Engineer: A tyrosine sits on a strand of our target, the minor tail protein of Nocardioides marmoriginsengisoli, with two loops of a nanobody beside it. The target sequence is MGWDGNSSSDGYTPFTPVWTAAGGSPAIGSGGALSMRYNVQPGNLVTVDFYMLLGTTGLNIGTGTWTFTLPVPALNSPSSNIARGNIWFRDVSASLDYPTGFVILPTASTLNIRGLSGTGTSTLLGSTAPVVPAAGDWISGQFTYEAAA

The starting nanobody, numbered sequentially rather than by an antibody scheme, is DVQLVESGGGLVQPGGSLRLSCAASGRSVSSDTMGWFRQAPGKEREFVVAIHRGFILTDAVSLEGRFTISRDNAKNTVYLQINSLRPEDTAVYYCASSRRNTWEGVVSVSDYDYWGQGTLVTVSS

Predicted structure:
């Protein structure tokens, strides 16, 4: 549950995405967070705030690329496969910021995060990119996509 | 002049439910990080759950999703819903507030600036 239950006056709805990896069974760990909040605007635009904090005990980052579920099915067309907005990854132990991420929509119901390495590569956020994620690292961002009508 | 006042503690049976309240003054529950901690007899105060920058942080591994935080901004009050109570949940429960403006985690006692006096929850056998 991202936001508490009395935030309807701000227009946001909380959503807890399902986190999967290419291998293994990811788990956020103690003291972590994996949360979205979203609203649906005129024109079927969905704006999502995304926050992920890797916890400690019980943290499992899986292997390979990370995939997250969307709160509202996306319009899945060739021209709409990239959401607008930004994703920031912070490697806390190294005090390094990776501020160039963006959301791609490989299916109508899922997202990946690309571009955190900042080199124009197609590398996706996962167990080895932009660095090996560790306890205390966080991801924060906001993005907008068109919903399936 | 900041005050956090917990209430709603008491004696409950195993498997029951309880809702704790934390009324805040001098700080706003809508803008502050608000957290719940607990301290069982003979143990250190431990993190339970928080609302931090609008997102929930929880110790989901040890608490198995039984603890839910919410807030009522009009009453400047934060709640802790405890379900499926067990004897090991017996503790003094503390509400706390942090001024930190960061995306990093705030799960340690030292991350919180203001504390209530606590409310005792006792789960009988």
């Amino acid at each position: 549950m991202g936001w508490d239950g009395n935030s309807s006056s701000d227009g946001y709805t909380p959503f807890t995405p399902v986190w999967t990896a290419a291998g293994g069974s990811p788990a956020i760990g103690s003291g972590g967070a994996l949360s979205m909040r979203y609203n649906v605007q005129p024109g079927n635009l969905v704006t999502v705030d995304f926050y992920m904090l890797l916890g400690t005990t019980g943290l499992n980052i899986g292997t390979g690329t990370w995939t997250f579920t969307l709160p509202v099915p996306a319009l899945n067309s060739p021209s709409s496969n990239i959401a607008r907005g930004n994703i920031w990854f912070r490697d806390v132990s190294a005090s390094l910021d990776y501020p160039t991420g963006f959301v791609i929509l490989p299916t109508a119901s899922t997202l990946n995060i690309r571009g955190l390495s900042g080199t124009g590569t197609s590398t996706l956020l996962g167990s080895t990119a932009p660095v090996v994620p560790a306890a205390g690292d966080w991801i924060s961002g906001q993005f907008t996509y068109e919903a399936a009508a | 002049d900041v005050q956090l006042v917990e209430s709603g503690g008491g004696l409950v049976q195993p498997g029951g439910s309880l809702r704790l309240s934390c009324a805040a003054s001098g700080r706003s529950v809508s803008s502050d990080t608000m957290g719940w901690f607990r301290q069982a007899p003979g143990k250190e105060r431990e993190f339970v759950v928080a609302i931090h920058r609008g997102f929930i942080l929880t110790d989901a591994v040890s608490l198995e999703g039984r603890f839910t935080i919410s807030r009522d901004n009009a009453k400047n009050t934060v709640y802790l819903q405890i379900n499926s109570l067990r004897p090991e949940d017996t503790a003094v429960y503390y509400c706390a507030s942090s001024r930190r403006n960061t995306w990093e985690g705030v799960v340690s006692v030292s991350d919180y600036d203001y504390w209530g006096q606590g409310t005792l929850v006792t789960v009988s056998s």

Analyst: That tyrosine is the target's Y51. Every structure and outcome here is computed from models of the interface, not measured.

Engineer: The first mutant combines H52->W in CDR2 with W103->M in CDR3. H52 grazes the target's Y51, while W103 makes a backbone hydrogen bond to it and rests against the target's Y51, W138 and S140. Do these mutations undermine what the starting design does well?

Analyst: Yes, predicted binding is weaker, so the starting design remains the running best. The model finds no reliable placement for the mutant. Methionine may be a poor substitute for a broad ring among aromatic neighbours, or tryptophan may crowd position 52.

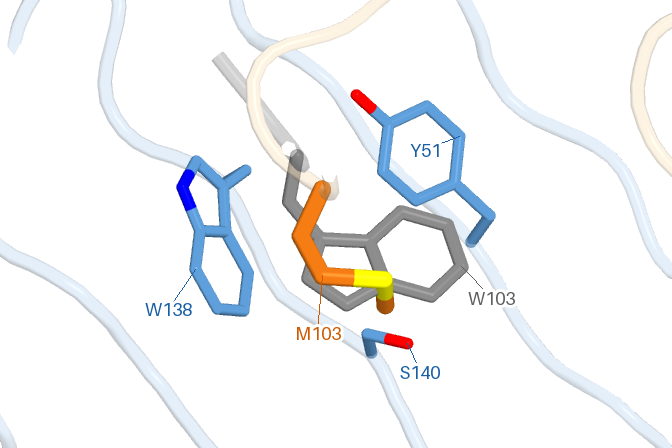
W103->M beside target Y51, W138 and S140, with the old side chain gray, the new one orange and target residues blue. Here and below, any dashes link polar atoms that lie close in one sampled model; only those that persist from model to model count as bonds in the text.

Engineer: Take R53->K and F55->H in CDR2. R53 has no steady contact, and F55 lies against the target's S35, D49, F50 and Y51. What do they do to the strength of the complex?

Analyst: They strengthen it in the prediction, and both carry forward. The pose shifts, and K53 just reaches the target's R37. H55 hydrogen-bonds to the target's S35 and D49 and nestles against M36, R37 and Y51. Histidine probably suits this partly polar patch because it keeps a flat ring while adding hydrogen-bonding nitrogens, though its effect isn't isolated.

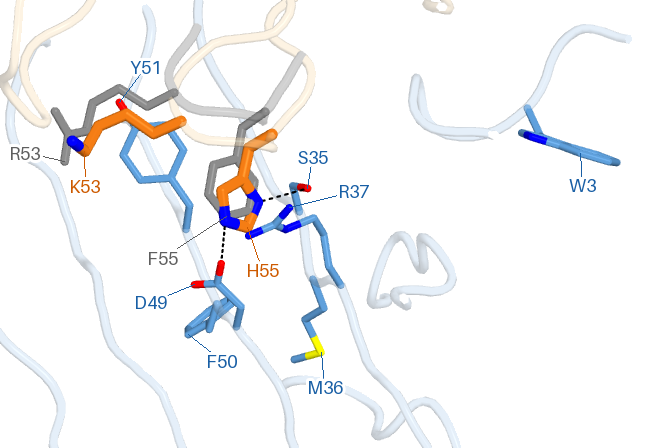
F55->H and R53->K, with target S35, M36, R37, D49 and Y51.

Engineer: Further along CDR2, L57 rests on the target's A33, and T58 now only brushes G31 and G32. Do L57->M and T58->Q leave affinity intact?

Analyst: Predicted affinity actually increases, making this the running best. The pose moves again. Q58 forms a backbone-to-backbone hydrogen bond with the target's G31, while M57 lightly touches the target's G31, G32, A33 and L53. The longer, flexible side chains may let the loop settle along this strand, but neither earns the credit alone.

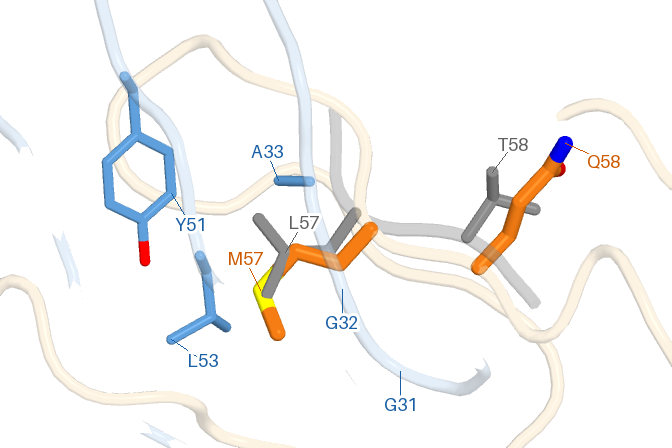
L57->M and T58->Q, with target G31, G32, A33 and L53.

Engineer: The binder's H55 hydrogen-bonds to the target's S35 and D49, with M36, R37 and Y51 around it. Could H55->Y give a tighter hold?

Analyst: No, the predicted hold is far looser, and histidine stays. No dependable pose emerges. Tyrosine is also a polar ring, but it is longer and places its hydroxyl well beyond histidine's nitrogens, so it probably cannot reach the same partners without crowding.

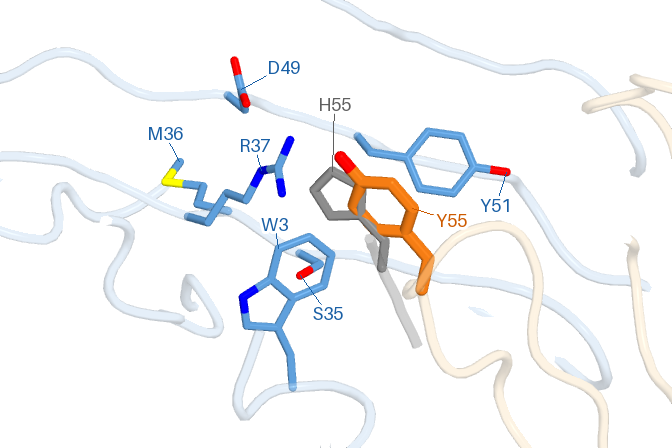
H55->Y, with target S35, M36, R37, D49 and Y51.

Engineer: In the running best, D59 of CDR2 only skims the target's S30 and G31. Does D59->G strengthen the binder's grip?

Analyst: Yes, modelled binding strengthens, and the mutation is kept. G59 makes a backbone-to-backbone hydrogen bond with the target's G31. Its neighbours gain too: Q58 hydrogen-bonds to the backbone of the target's G29, and framework V61 settles against G29 and makes a backbone hydrogen bond to the target's S30. Removing the side chain likely lets the two main chains draw together.

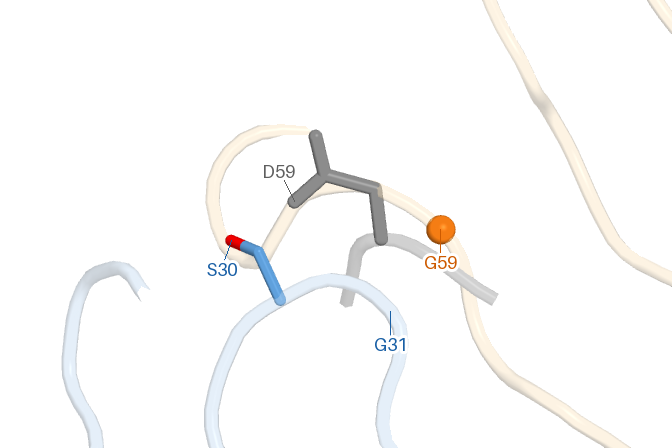
D59->G, with target S30 and G31.

Engineer: In CDR2, H52 now leans on the target's Y51, and I56 grazes the target's G32 through S35. Can you help me understand how H52->R with I56->V affects recognition?

Analyst: Predicted recognition suffers badly, so neither is taken up. R52 hydrogen-bonds to the target's Y51, V56 stays in light contact, and the binder's K53, L63 and W103 gain interactions. But Q58 loses the target's I28 and G29, and G59 loses its bond to G31. The new contacts apparently cannot compensate for loosening that stretch.

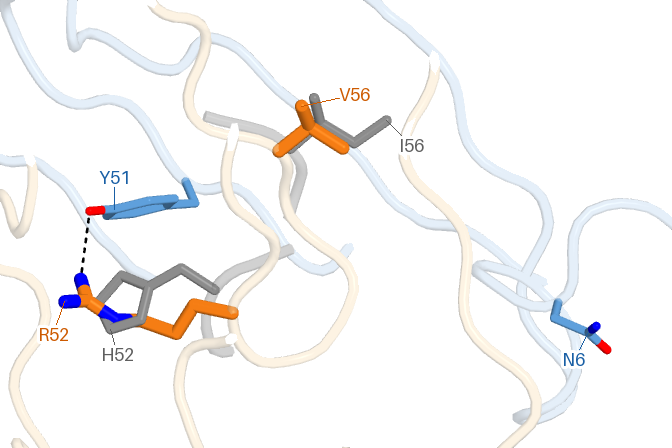
I56->V and H52->R, with target N6 and Y51.

Engineer: Now pair H52->R with I51->L, also in CDR2. The binder's I51 has no steady contact, while H52 rests on the target's Y51. Does this pair undermine what the running best does well?

Analyst: Yes, severely in the prediction, and the running best stands. The pose shifts, neither L51 nor R52 holds a steady contact, and Q58 and G59 lose the same interactions as before. Arginine is common to both mutants, which suggests its long, charged side chain disturbs the loop.

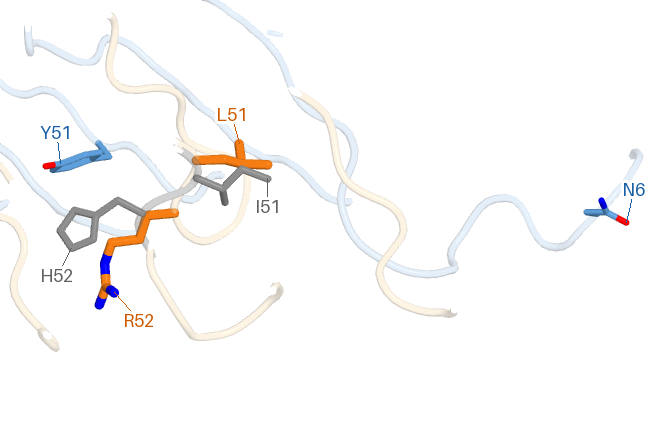
H52->R and I51->L, with target N6 and Y51.

Engineer: In CDR3, V107 sits against the target's G31, and D111 has no lasting contact. What do V107->P and D111->E do to the complex?

Analyst: They are predicted to weaken it greatly, and both are dropped. The model cannot place this mutant with confidence. Proline restricts the backbone and removes an amide hydrogen, which could distort CDR3, but a contribution from E111 can't be excluded.

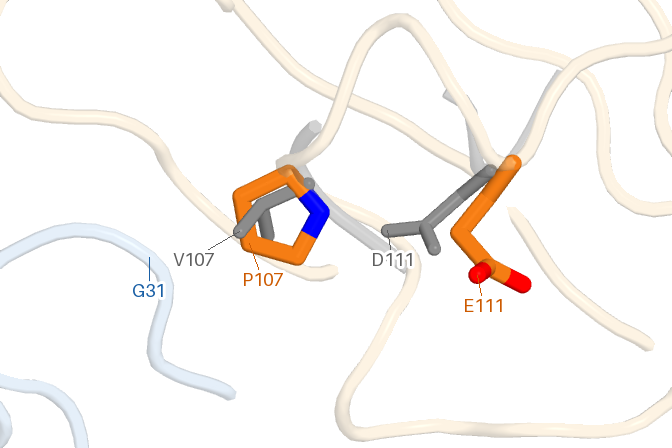
V107->P and D111->E, laid onto the earlier design's pose, with target G31.

Engineer: Consider I51->L together with I56->V. The binder's I51 makes no steady contact, and I56 brushes the target's G32 through S35. Is affinity left intact?

Analyst: Computed affinity rises, and this becomes the running best. L51 still has no steady contact, V56 grazes the target's G32, A33 and S35, and Q58 loses its contact with the target's I28. The contacts don't explain the gain. It does point further to H52->R as the problem when each of these mutations accompanied it.

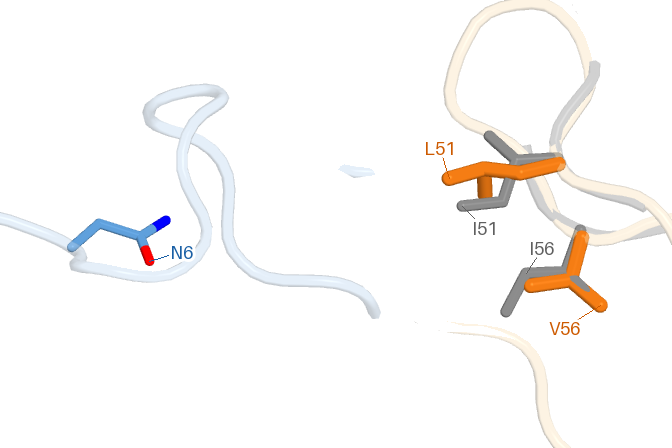
I56->V and I51->L, with target N6.

Engineer: G54 in CDR2 just reaches the target's R37, and V107 in CDR3 lies on the target's G31. Could G54->L with V107->N tighten the hold?

Analyst: No, the expected hold is much looser, with no trustworthy pose, so we keep the running best. Leucine may crowd a turn that needs glycine, or asparagine may be too polar to replace valine. Both mutants that alter V107 fare poorly, but each carries another mutation.

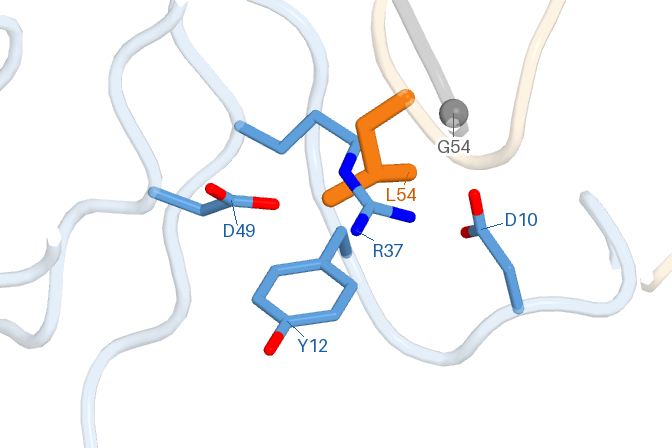
G54->L, laid onto the earlier design's pose, with target D10, Y12, R37 and D49.

Engineer: The binder's G59 bonds to the backbone of the target's G31. E104 in CDR3 forms a salt bridge with the target's R90 and touches V92. Do G59->K and E104->Q strengthen binding?

Analyst: No, predicted binding gets far weaker, and neither is kept. Neutral Q104 loses the salt bridge and only skims the target's Y51, V92 and W138. K59 merely grazes the target's S30 and G31, while the binder's M57, Q58 and V61 lose their links to the target's L53, G29 and S30, respectively. Lost charge pairing and added bulk could both contribute.

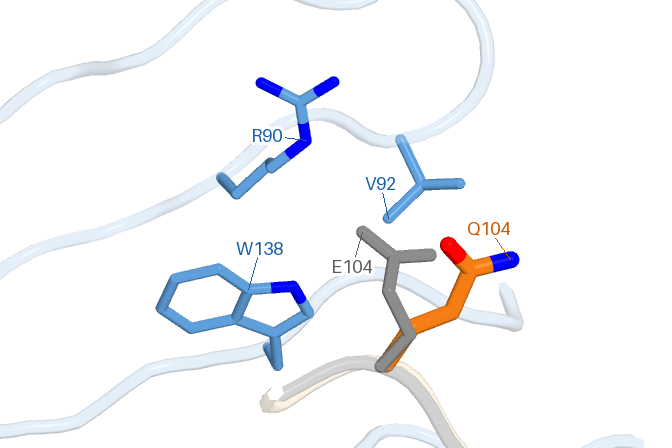
E104->Q, with target R90, V92 and W138.

Engineer: G105 in CDR3 lightly touches the target's Y51 and L53. How does G105->L affect recognition?

Analyst: Recognition is much poorer in the model, so glycine stays. L105 reaches the target's G31, L53, G55, T56, A135 and G136, and W103 gains a backbone hydrogen bond to the target's W138. However, the pose shifts, pulling the binder's H52 off the target's Y51 and H55 off S35 and M36. Leucine seems to make room for itself at CDR2's expense.

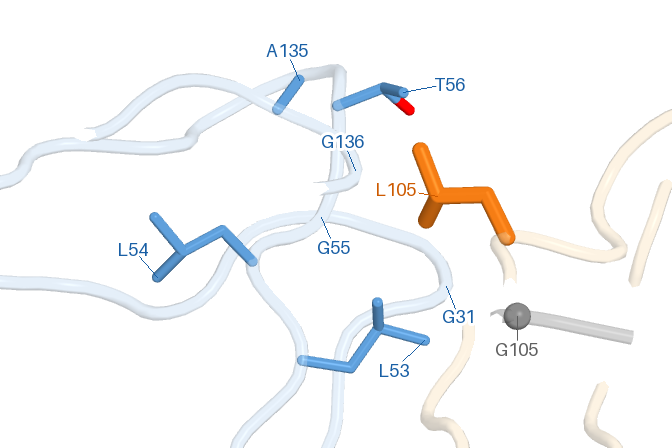
G105->L, with target G31, L53, G55, T56, A135 and G136.

Engineer: S28 in CDR1 has no steady contact, and M57 now rests against the target's L53. Do S28->T and M57->L undermine the running best?

Analyst: Yes, predicted binding falls sharply, and both are set aside. T28 has no steady contact either. L57 only brushes the target's L53 and nearby residues, and the hydrogen bonds from the binder's Q58, G59 and V61 to the target's G29, G31 and S30 disappear. Branched leucine probably fits less easily than flexible methionine, although T28 could act indirectly.

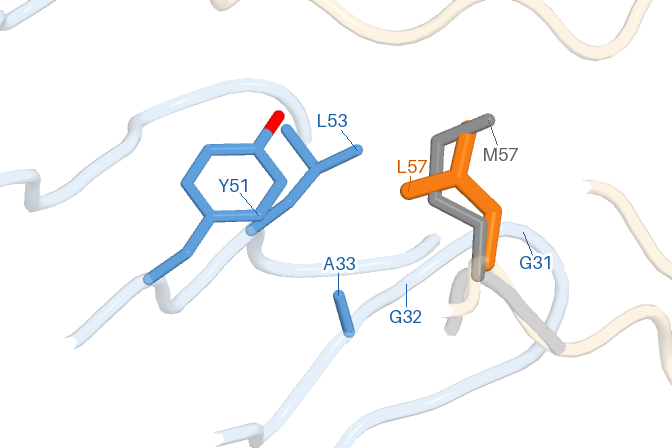
M57->L, with target G31, G32, A33, Y51 and L53.

Engineer: What does G59->M alone do to the strength of the complex, given the glycine's backbone bond to the target's G31?

Analyst: It weakens the modelled complex greatly, so G59 remains. M59 only skims the target's S30 and G31, and the binder's M57, Q58 and V61 lose the same contacts as in the lysine mutant. Acidic, basic and nonpolar residues all trail glycine here, which suggests that having a side chain matters more than its charge.

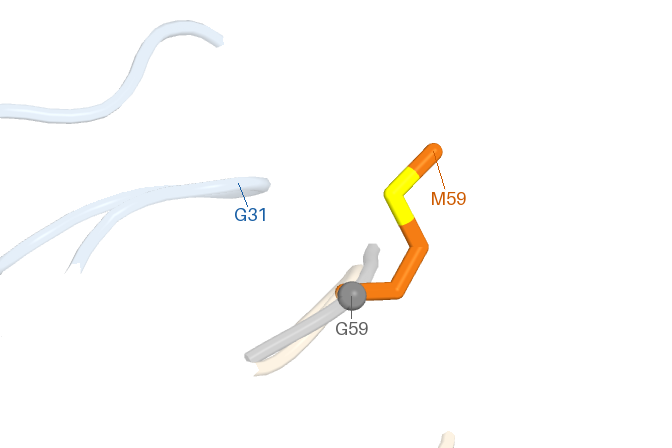
G59->M, with target G31.

Engineer: The binder's H52 rests on the target's Y51. Does H52->Y leave affinity intact?

Analyst: No, predicted affinity drops steeply, and histidine is retained. Y52 makes no steady contact with the target. Tryptophan, arginine and tyrosine are all larger than histidine, so limited room is a plausible explanation, though only tyrosine is tested alone.

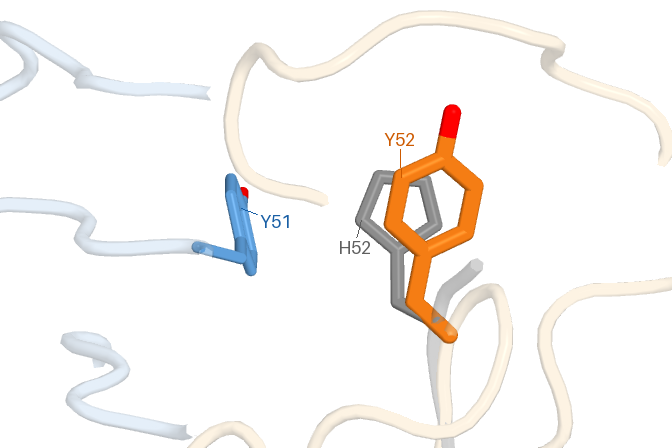
H52->Y, with target Y51.

Engineer: Which design comes out best overall?

Analyst: The one carrying I51->L, R53->K, F55->H, I56->V, L57->M, T58->Q and D59->G, all in CDR2. It is predicted to bind far better than the start, with a confidently modelled interface. Its sequence is DVQLVESGGGLVQPGGSLRLSCAASGRSVSSDTMGWFRQAPGKEREFVVALHKGHVMQGAVSLEGRFTISRDNAKNTVYLQINSLRPEDTAVYYCASSRRNTWEGVVSVSDYDYWGQGTLVTVSS

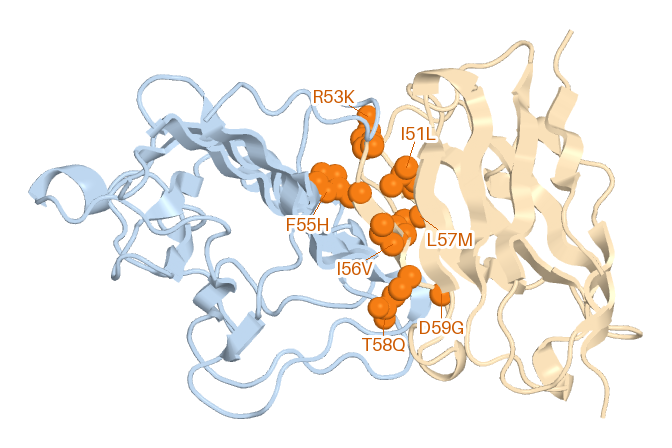
The whole final complex, with the target pale blue, the binder pale orange and side chains that differ from the start as orange spheres.

Engineer: So what does this target want from a binder?

Analyst: The predictions favor a CDR2 that lies close along the target's G29 to G32, hydrogen-bonding through Q58, G59 and neighbouring V61. That calls for glycine at binder position 59 and probably flexible methionine at 57, against the target's L53. They also favor compact histidines at binder positions 52 and 55, one against the target's Y51 and the other bonding to S35 and D49.

In CDR3, they favor glycine at 105 and, less certainly, a broad aromatic at 103 against the target's Y51 and W138, an acid at 104 facing R90, and a small nonpolar residue at 107 against G31. In the framework, R71 pairs with the target's D10, despite lying near the like-charged R37, and N73 hydrogen-bonds to the target's S9, but no mutant tests either.

What the predictions disfavor is extra bulk at binder positions 52, 55, 59 and 105, and new contacts gained at the cost of CDR2's close fit.